User: The target is bacterial molybdopterin adenylyltransferase: MKLTAAVLTISDSSFRGSREDLSGPRLQQCLKDAGFEIVLTKTLPDEAQQIAAALRTAAAQARCVVTTGGTGISARDVTPEATRKVCERLLDGVAELMRAEGLKQTPFAALSRGVCGTIGASLVLNLPGNPAGANQSLKAVLPLIPHALDLLAGKTEH
The starting minibinder, 64 residues long, is: HIPLYTEEQLDQMDANYEAMVKEEVEELEEAGPDPGFVEEVRAQLQRELADQQAFMVVLRKANQ

In silico complex, binder last:
């Protein structure tokens, strides 16, 4: 099975070009080290409709779609809402695992609203926007992803 | 007064966060083909560590 990934950076400032995306390239490397081929990268503003459209497009091209940014509690943080809108099923346990692992380092992990869900045979995973949180959260759940993708492709047992 | 976290839990969180930052910096230096990007990520990770440490001081004061 081919492991393909897309990395979407959700940040008003990165989209405008006023701040460099420090999380996306690190996530790409983390995914490559785990055997994924990066087939799409994109930077988007914190706008729910644009995020939802980009998630649908990315899921058509990649088996694993990760987002970074927009998972906090501020008014502009809308990535989880956009993700829920396009996902067919949510994997609440994956989101819970990310928060549980983050709580080992900081109480602030409790404020994360990131979700994990499916679109067809693809997974979508919301990660925090900051480099440390994004990388830690991805590493916490990455071992589950190849098997989950096998299940979505209709493989039973193997 | 029942604190949200014990001093032992707070100590472990500090240690875990510092270890995470150290490991990420080491990985970045080993893998990093672009010195400019590596330097910017390192600087951001150190700012995040400092912010975390400052917050933990606040939590320890609330612990009494």
């Amino acid at each position: 099975m081919k492991l393909t990934a897309a990395v979407l950076t959700i940040s008003d400032s990165s989209f405008r070009g006023s701040r460099e995306d420090l999380s996306g390239p690190r996530l790409q490397q983390c995914l490559k080290d785990a055997g994924f081929e990066i087939v799409l990268t994109k930077t988007l503003p914190d706008e729910a409709q644009q995020i939802a459209a980009a998630l649908r497009t990315a899921a058509a091209q990649a088996r694993c779609v990760v987002t970074t940014g927009g998972t906090g509690i501020s008014a502009r943080d809308v990535t989880p809402e956009a993700t829920r809108k396009v996902c067919e099923r949510l994997l609440d346990g994956v989101a819970e695992l990310m928060r549980a692992e983050g709580l080992k380092q900081t109480p602030f992990a409790a404020l994360s609203r990131g979700v994990c869900g499916t679109i067809g045979a693809s997974l979508v995973l919301n990660l925090p926007g900051n480099p440390a949180g994004a990388n830690q959260s991805l590493k916490a759940v990455l071992p589950l992803i190849p098997h989950a993708l096998d299940l979505l492709a209709g493989k039973t047992e193997h | 007064h029942i604190p949200l976290y014990t001093e032992e839990q707070l100590d472990q969180m500090d240690a875990n966060y510092e270890a995470m930052v150290k490991e990420e910096v080491e990985e970045l230096e080993e893998a990093g083909p672009d010195p400019g990007f590596v330097e910017e990520v390192r600087a951001q990770l150190q700012r995040e560590l400092a912010d975390q440490q400052a917050f933990m001081v606040v939590l320890r004061k609330a612990n009494q």
Where do they meet?

Model: The binder's two helices cover target residues around E20, L22 and R26, the stretch from K104 to F108, and another from N130 to K139. All structures and binding effects here come from computation rather than measurement. Each design is compared with the baseline, the best design so far.

User: What does Y5V do to the binder?

Model: Predicted binding is weaker. Y5, in a loop, rests against target P107, and the shorter valine finds no lasting contact, so reach probably matters here.

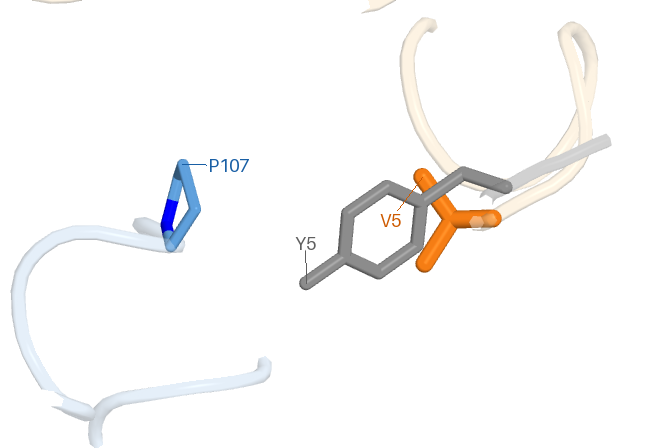
Y5V beside target P107, with the old side chain gray, the new one orange and target residues blue. In every panel, a dashed line is a polar contact in that particular model; the discussion ignores those that don't recur across predictions.

User: And E48W, in helix 2?

Model: It is predicted to bind far worse. E48 hydrogen-bonds to target N130 and the backbone of A132. The variant cannot be placed reliably on the target, so a poor fit for the bulky ring is only an inference.

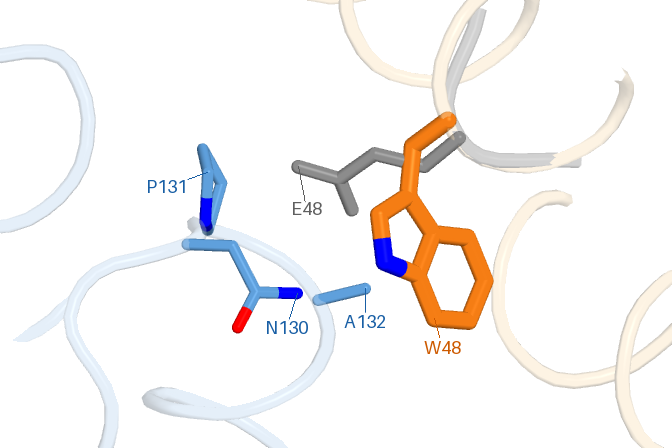
E48W laid onto the earlier design's pose, near target N130, P131 and A132.

User: What about E24S, in helix 1?

Model: This substitution is predicted to be neutral and is not kept. Glutamate hydrogen-bonds to target N135, whereas serine only grazes N135 and R26, suggesting that bond adds little here.

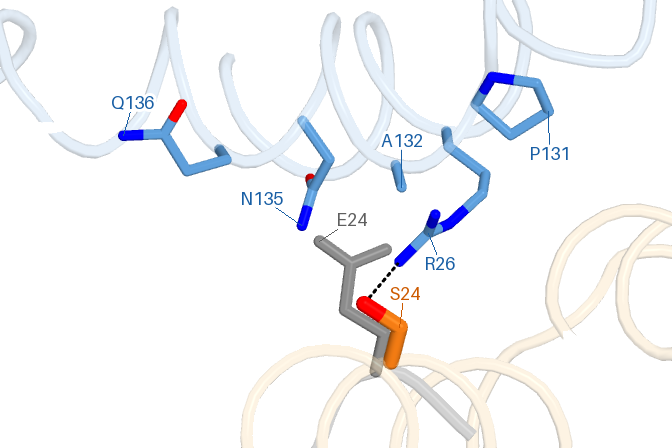
E24S with target R26, A132 and N135.

User: And V41M/E48R/L59F together?

Model: That design is a poorer predicted binder. M41 and F59 preserve contacts with target L22 and P107, respectively. R48 still touches target N130 but loses both of glutamate's hydrogen bonds, a plausible cause that this combination cannot isolate.

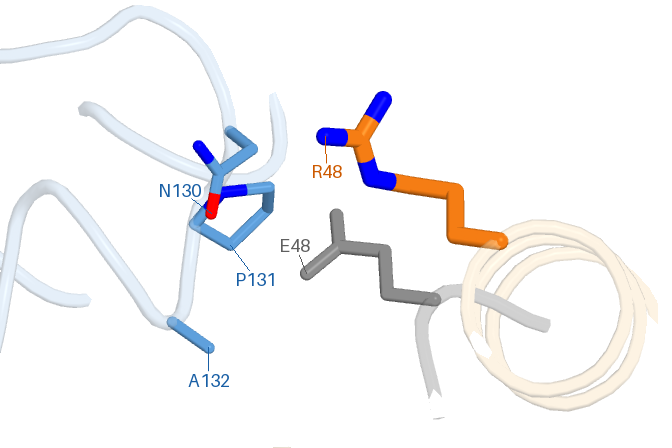
E48R with target N130, P131 and A132.

User: How does E40R fare?

Model: Predicted binding is stronger, and this becomes the baseline. E40, in helix 2, holds a negative charge near target E20. Arginine replaces that likely repulsion with packing and a salt bridge.

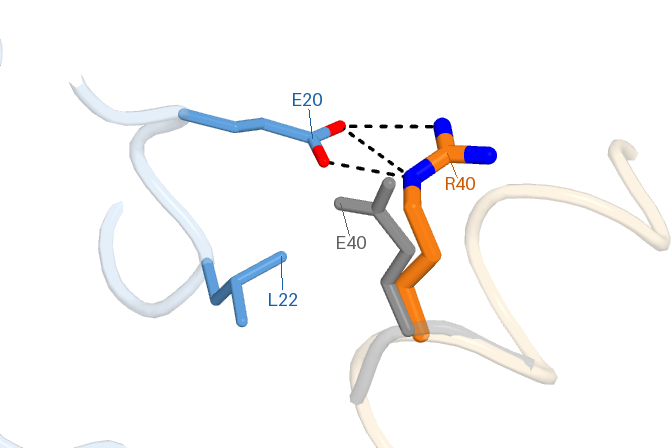
E40R with target E20 and L22.

User: What about E48D?

Model: It is predicted to be deleterious. Aspartate keeps the charge but is one carbon shorter, and it loses the hydrogen bonds to target N130 and A132. Charge alone seems insufficient on this baseline.

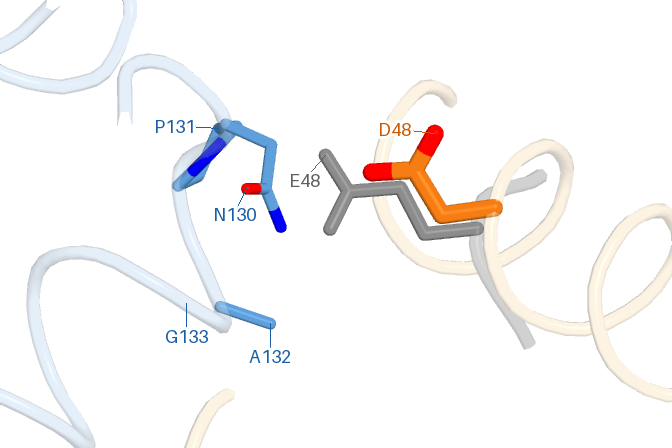
E48D with target N130 through G133.

User: And Q52Y?

Model: Predicted binding is much weaker. Q52, in helix 2, hydrogen-bonds to target T106, while tyrosine bonds to the backbone of Q105 instead. Binder residues Y17, L45 and E48 also lose contacts, suggesting that the large ring unsettles the wider interface.

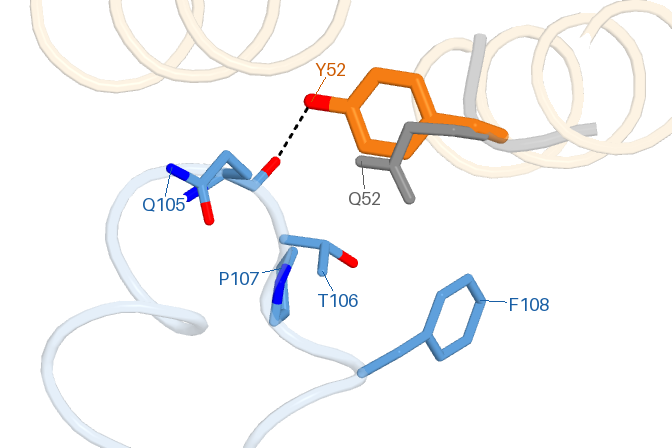
Q52Y with target Q105 through F108.

User: What does F55A do?

Model: It is predicted to be beneficial and is carried forward. F55, in helix 2, lies against target P107 and F108. Alanine keeps only F108, while binder L59 now reaches P107. Removing bulk may let this end of the helix settle better.

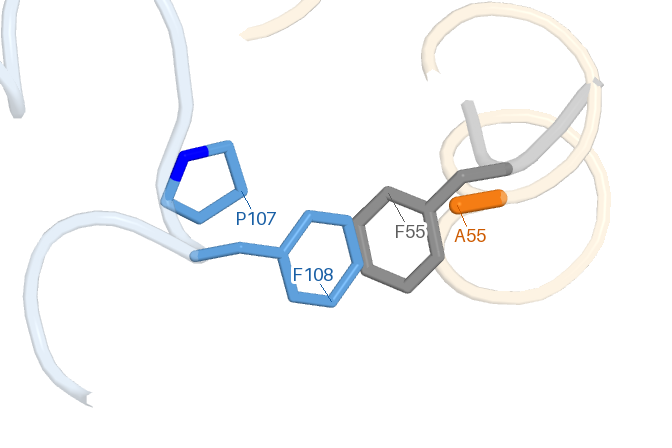
F55A with target P107 and F108.

User: And V41L?

Model: Predicted binding is about the same, so valine stays. Both side chains reach from helix 2 to target L22 and R26. Leucine also touches P131, with no evident benefit.

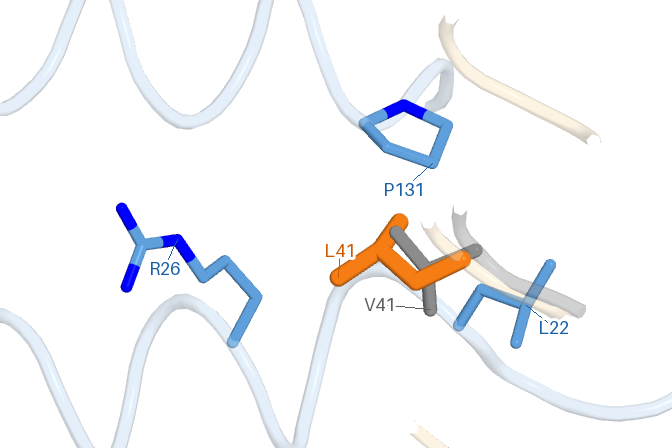
V41L with target L22, R26 and P131.

User: How about E48L?

Model: This design is predicted to bind worse. Leucine still rests on target N130, but its nonpolar side chain cannot hydrogen-bond there or to the A132 backbone, which probably accounts for the loss.

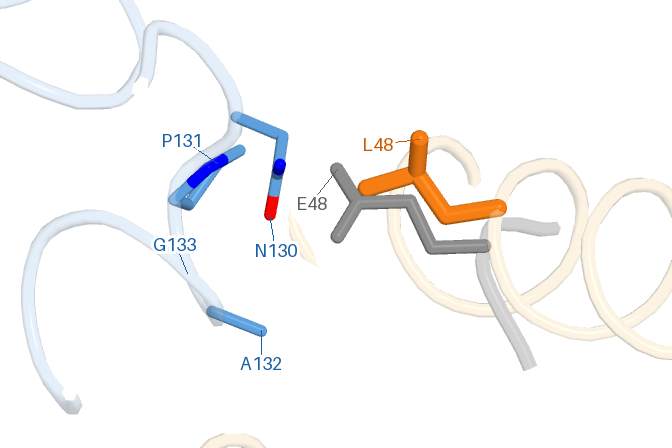
E48L with target N130 through G133.

User: What about L59F alone?

Model: It gives a better predicted binder and the new baseline. Both residues, late in helix 2, contact target P107 and F108, so the contacts alone don't explain the gain. An aromatic face may fit those two rings more closely.

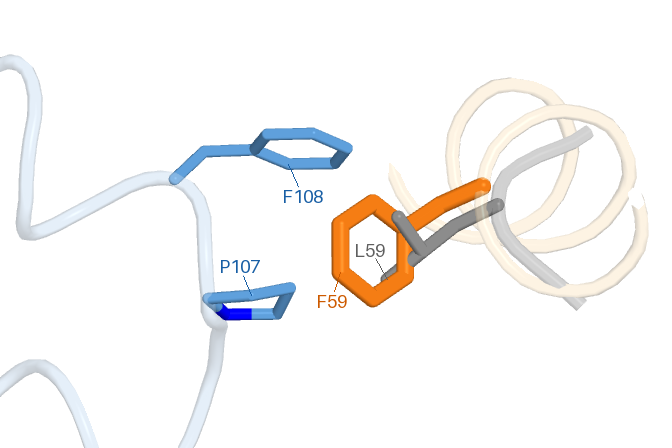
L59F with target P107 and F108.

User: And F37Q?

Model: It is predicted to be harmless, though it is not adopted. F37, in helix 2, covers target L22 and P25, and glutamine retains just P25. The ring appears dispensable.

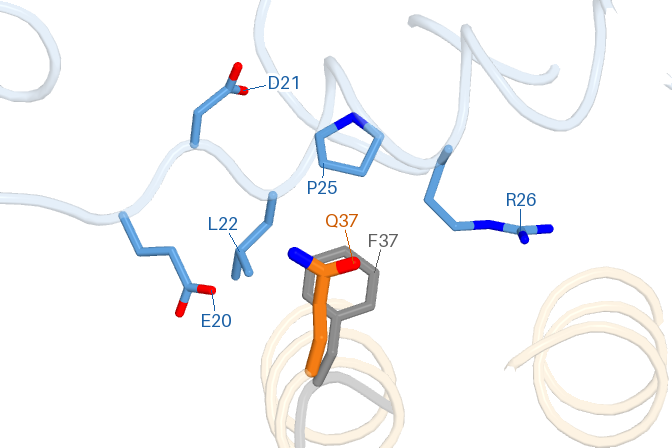
F37Q with target L22, P25 and R26.

User: What happens with R40Q?

Model: Predicted binding hardly changes, and arginine stays. Glutamine gives up the salt bridge to target E20 and leans on L22. This suggests that E40R helps mainly by removing repulsion.

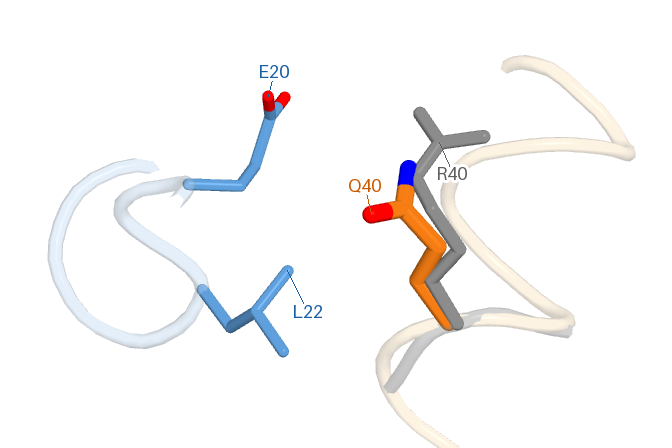
R40Q with target E20 and L22.

User: How does E48D fare on the current baseline?

Model: Here it is predicted to be neutral, and it is not kept. Aspartate again loses both hydrogen bonds and only brushes target N130 and P131. Binder E24 gains a salt bridge to target R26, which may compensate. A substitution's cost can evidently depend on the surrounding sequence.

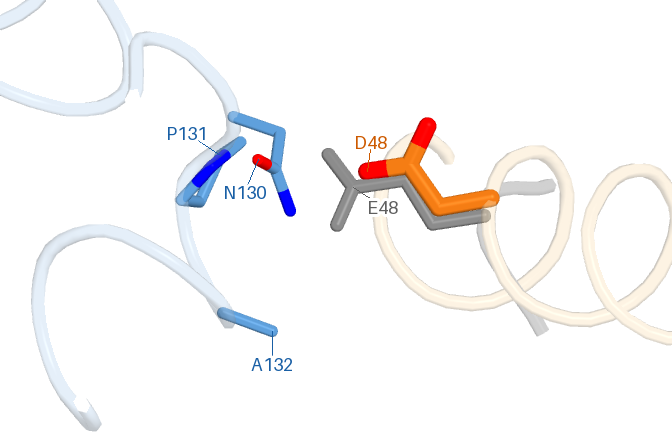
E48D with target N130, P131 and A132.

User: And E24D/L45N/E48D?

Model: This design is predicted to bind better, and all three substitutions enter the baseline. D24 keeps the hydrogen bond to target N135, touches A132, and engages R26 through a salt bridge and a backbone hydrogen bond. Binder L28 and A31 now reach target Q29. On helix 2, N45 largely gives up leucine's packing against target P131 and A132, and D48 makes little contact. Closer seating of helix 1 may outweigh those losses, but no single substitution can take the credit.

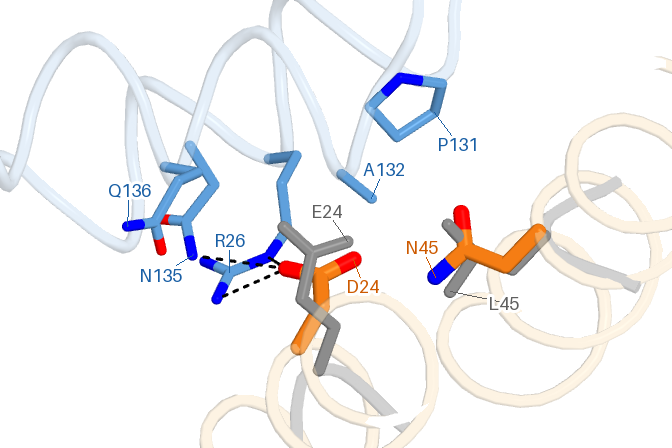
E24D/L45N with target R26, P131, A132 and N135.

User: What about N45H?

Model: It is predicted to bind about equally well, so asparagine stays. Histidine restores packing against target P131 and A132, but binder D24 loses its backbone hydrogen bond to target R26 and its contact with A132. The effects may cancel.

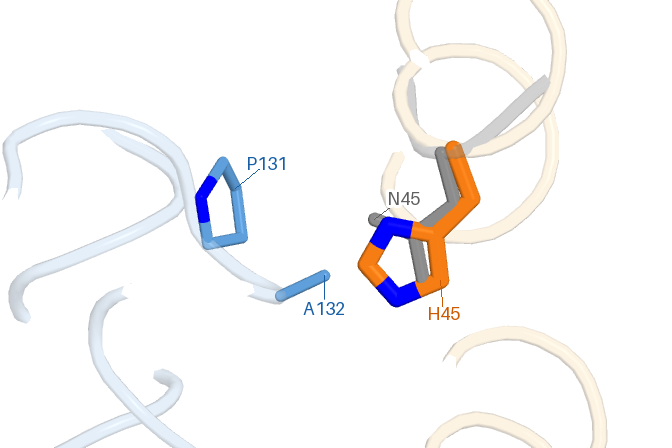
N45H with target P131 and A132.

User: And Y17F/L28V/R40L?

Model: The combination is predicted to be very harmful. In helix 1, F17 still touches target Q105, while V28 keeps target R26 but loses Q29. L40 stays against target E20 and L22 without the salt bridge. Binder D24 also loses its hydrogen bonds to target R26 and N135. Helix 1 may have loosened, though the three effects cannot be separated.

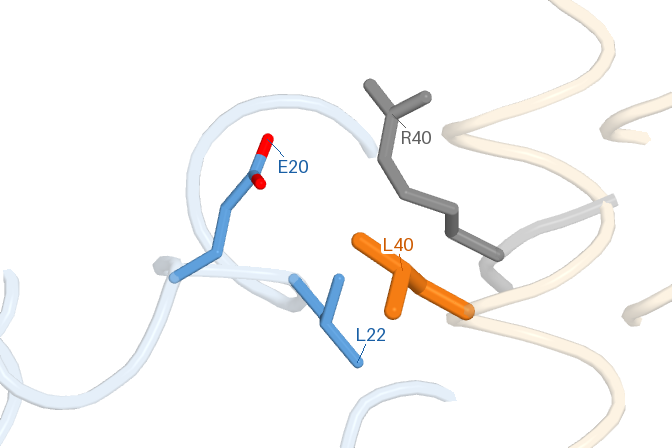
R40L with target E20 and L22.

User: Which design is best overall?

Model: The one carrying E24D/E40R/L45N/E48D/F55A/L59F has a confidently modelled interface and is predicted to bind far better than the start.
Its sequence is: HIPLYTEEQLDQMDANYEAMVKEDVEELEEAGPDPGFVERVRAQNQRDLADQQAAMVVFRKANQ

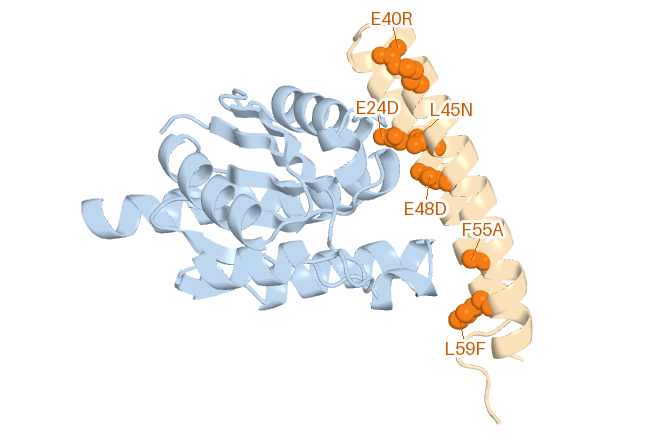
The whole final complex, with the target pale blue, the binder pale orange and side chains that differ from the start as orange spheres.

User: What does this target want from a binder?

Model: Around target P107 and F108, the predictions favor rings at binder positions 5 and 59, with a small residue at 55. Near target E20, they favor arginine or glutamine at 40, avoiding a negative charge. They also favor glutamine at 52, hydrogen-bonded to target T106.

Along helix 1, the best model sets acidic D24 and E27 against target R26, with L28 reaching target Q29. Binder M13, N16, Y17 and M20 gather around target Q105, although their individual contributions are untested. Binder positions 37, 41 and 45 tolerate some variation.

At binder position 48, glutamate's hydrogen bonds to target N130 and A132 appear useful in some backgrounds, while aspartate suffices in others. The predictions argue against valine at 5 and leucine at 48, and most strongly against tryptophan at 48, tyrosine at 52 and the Y17F/L28V/R40L combination.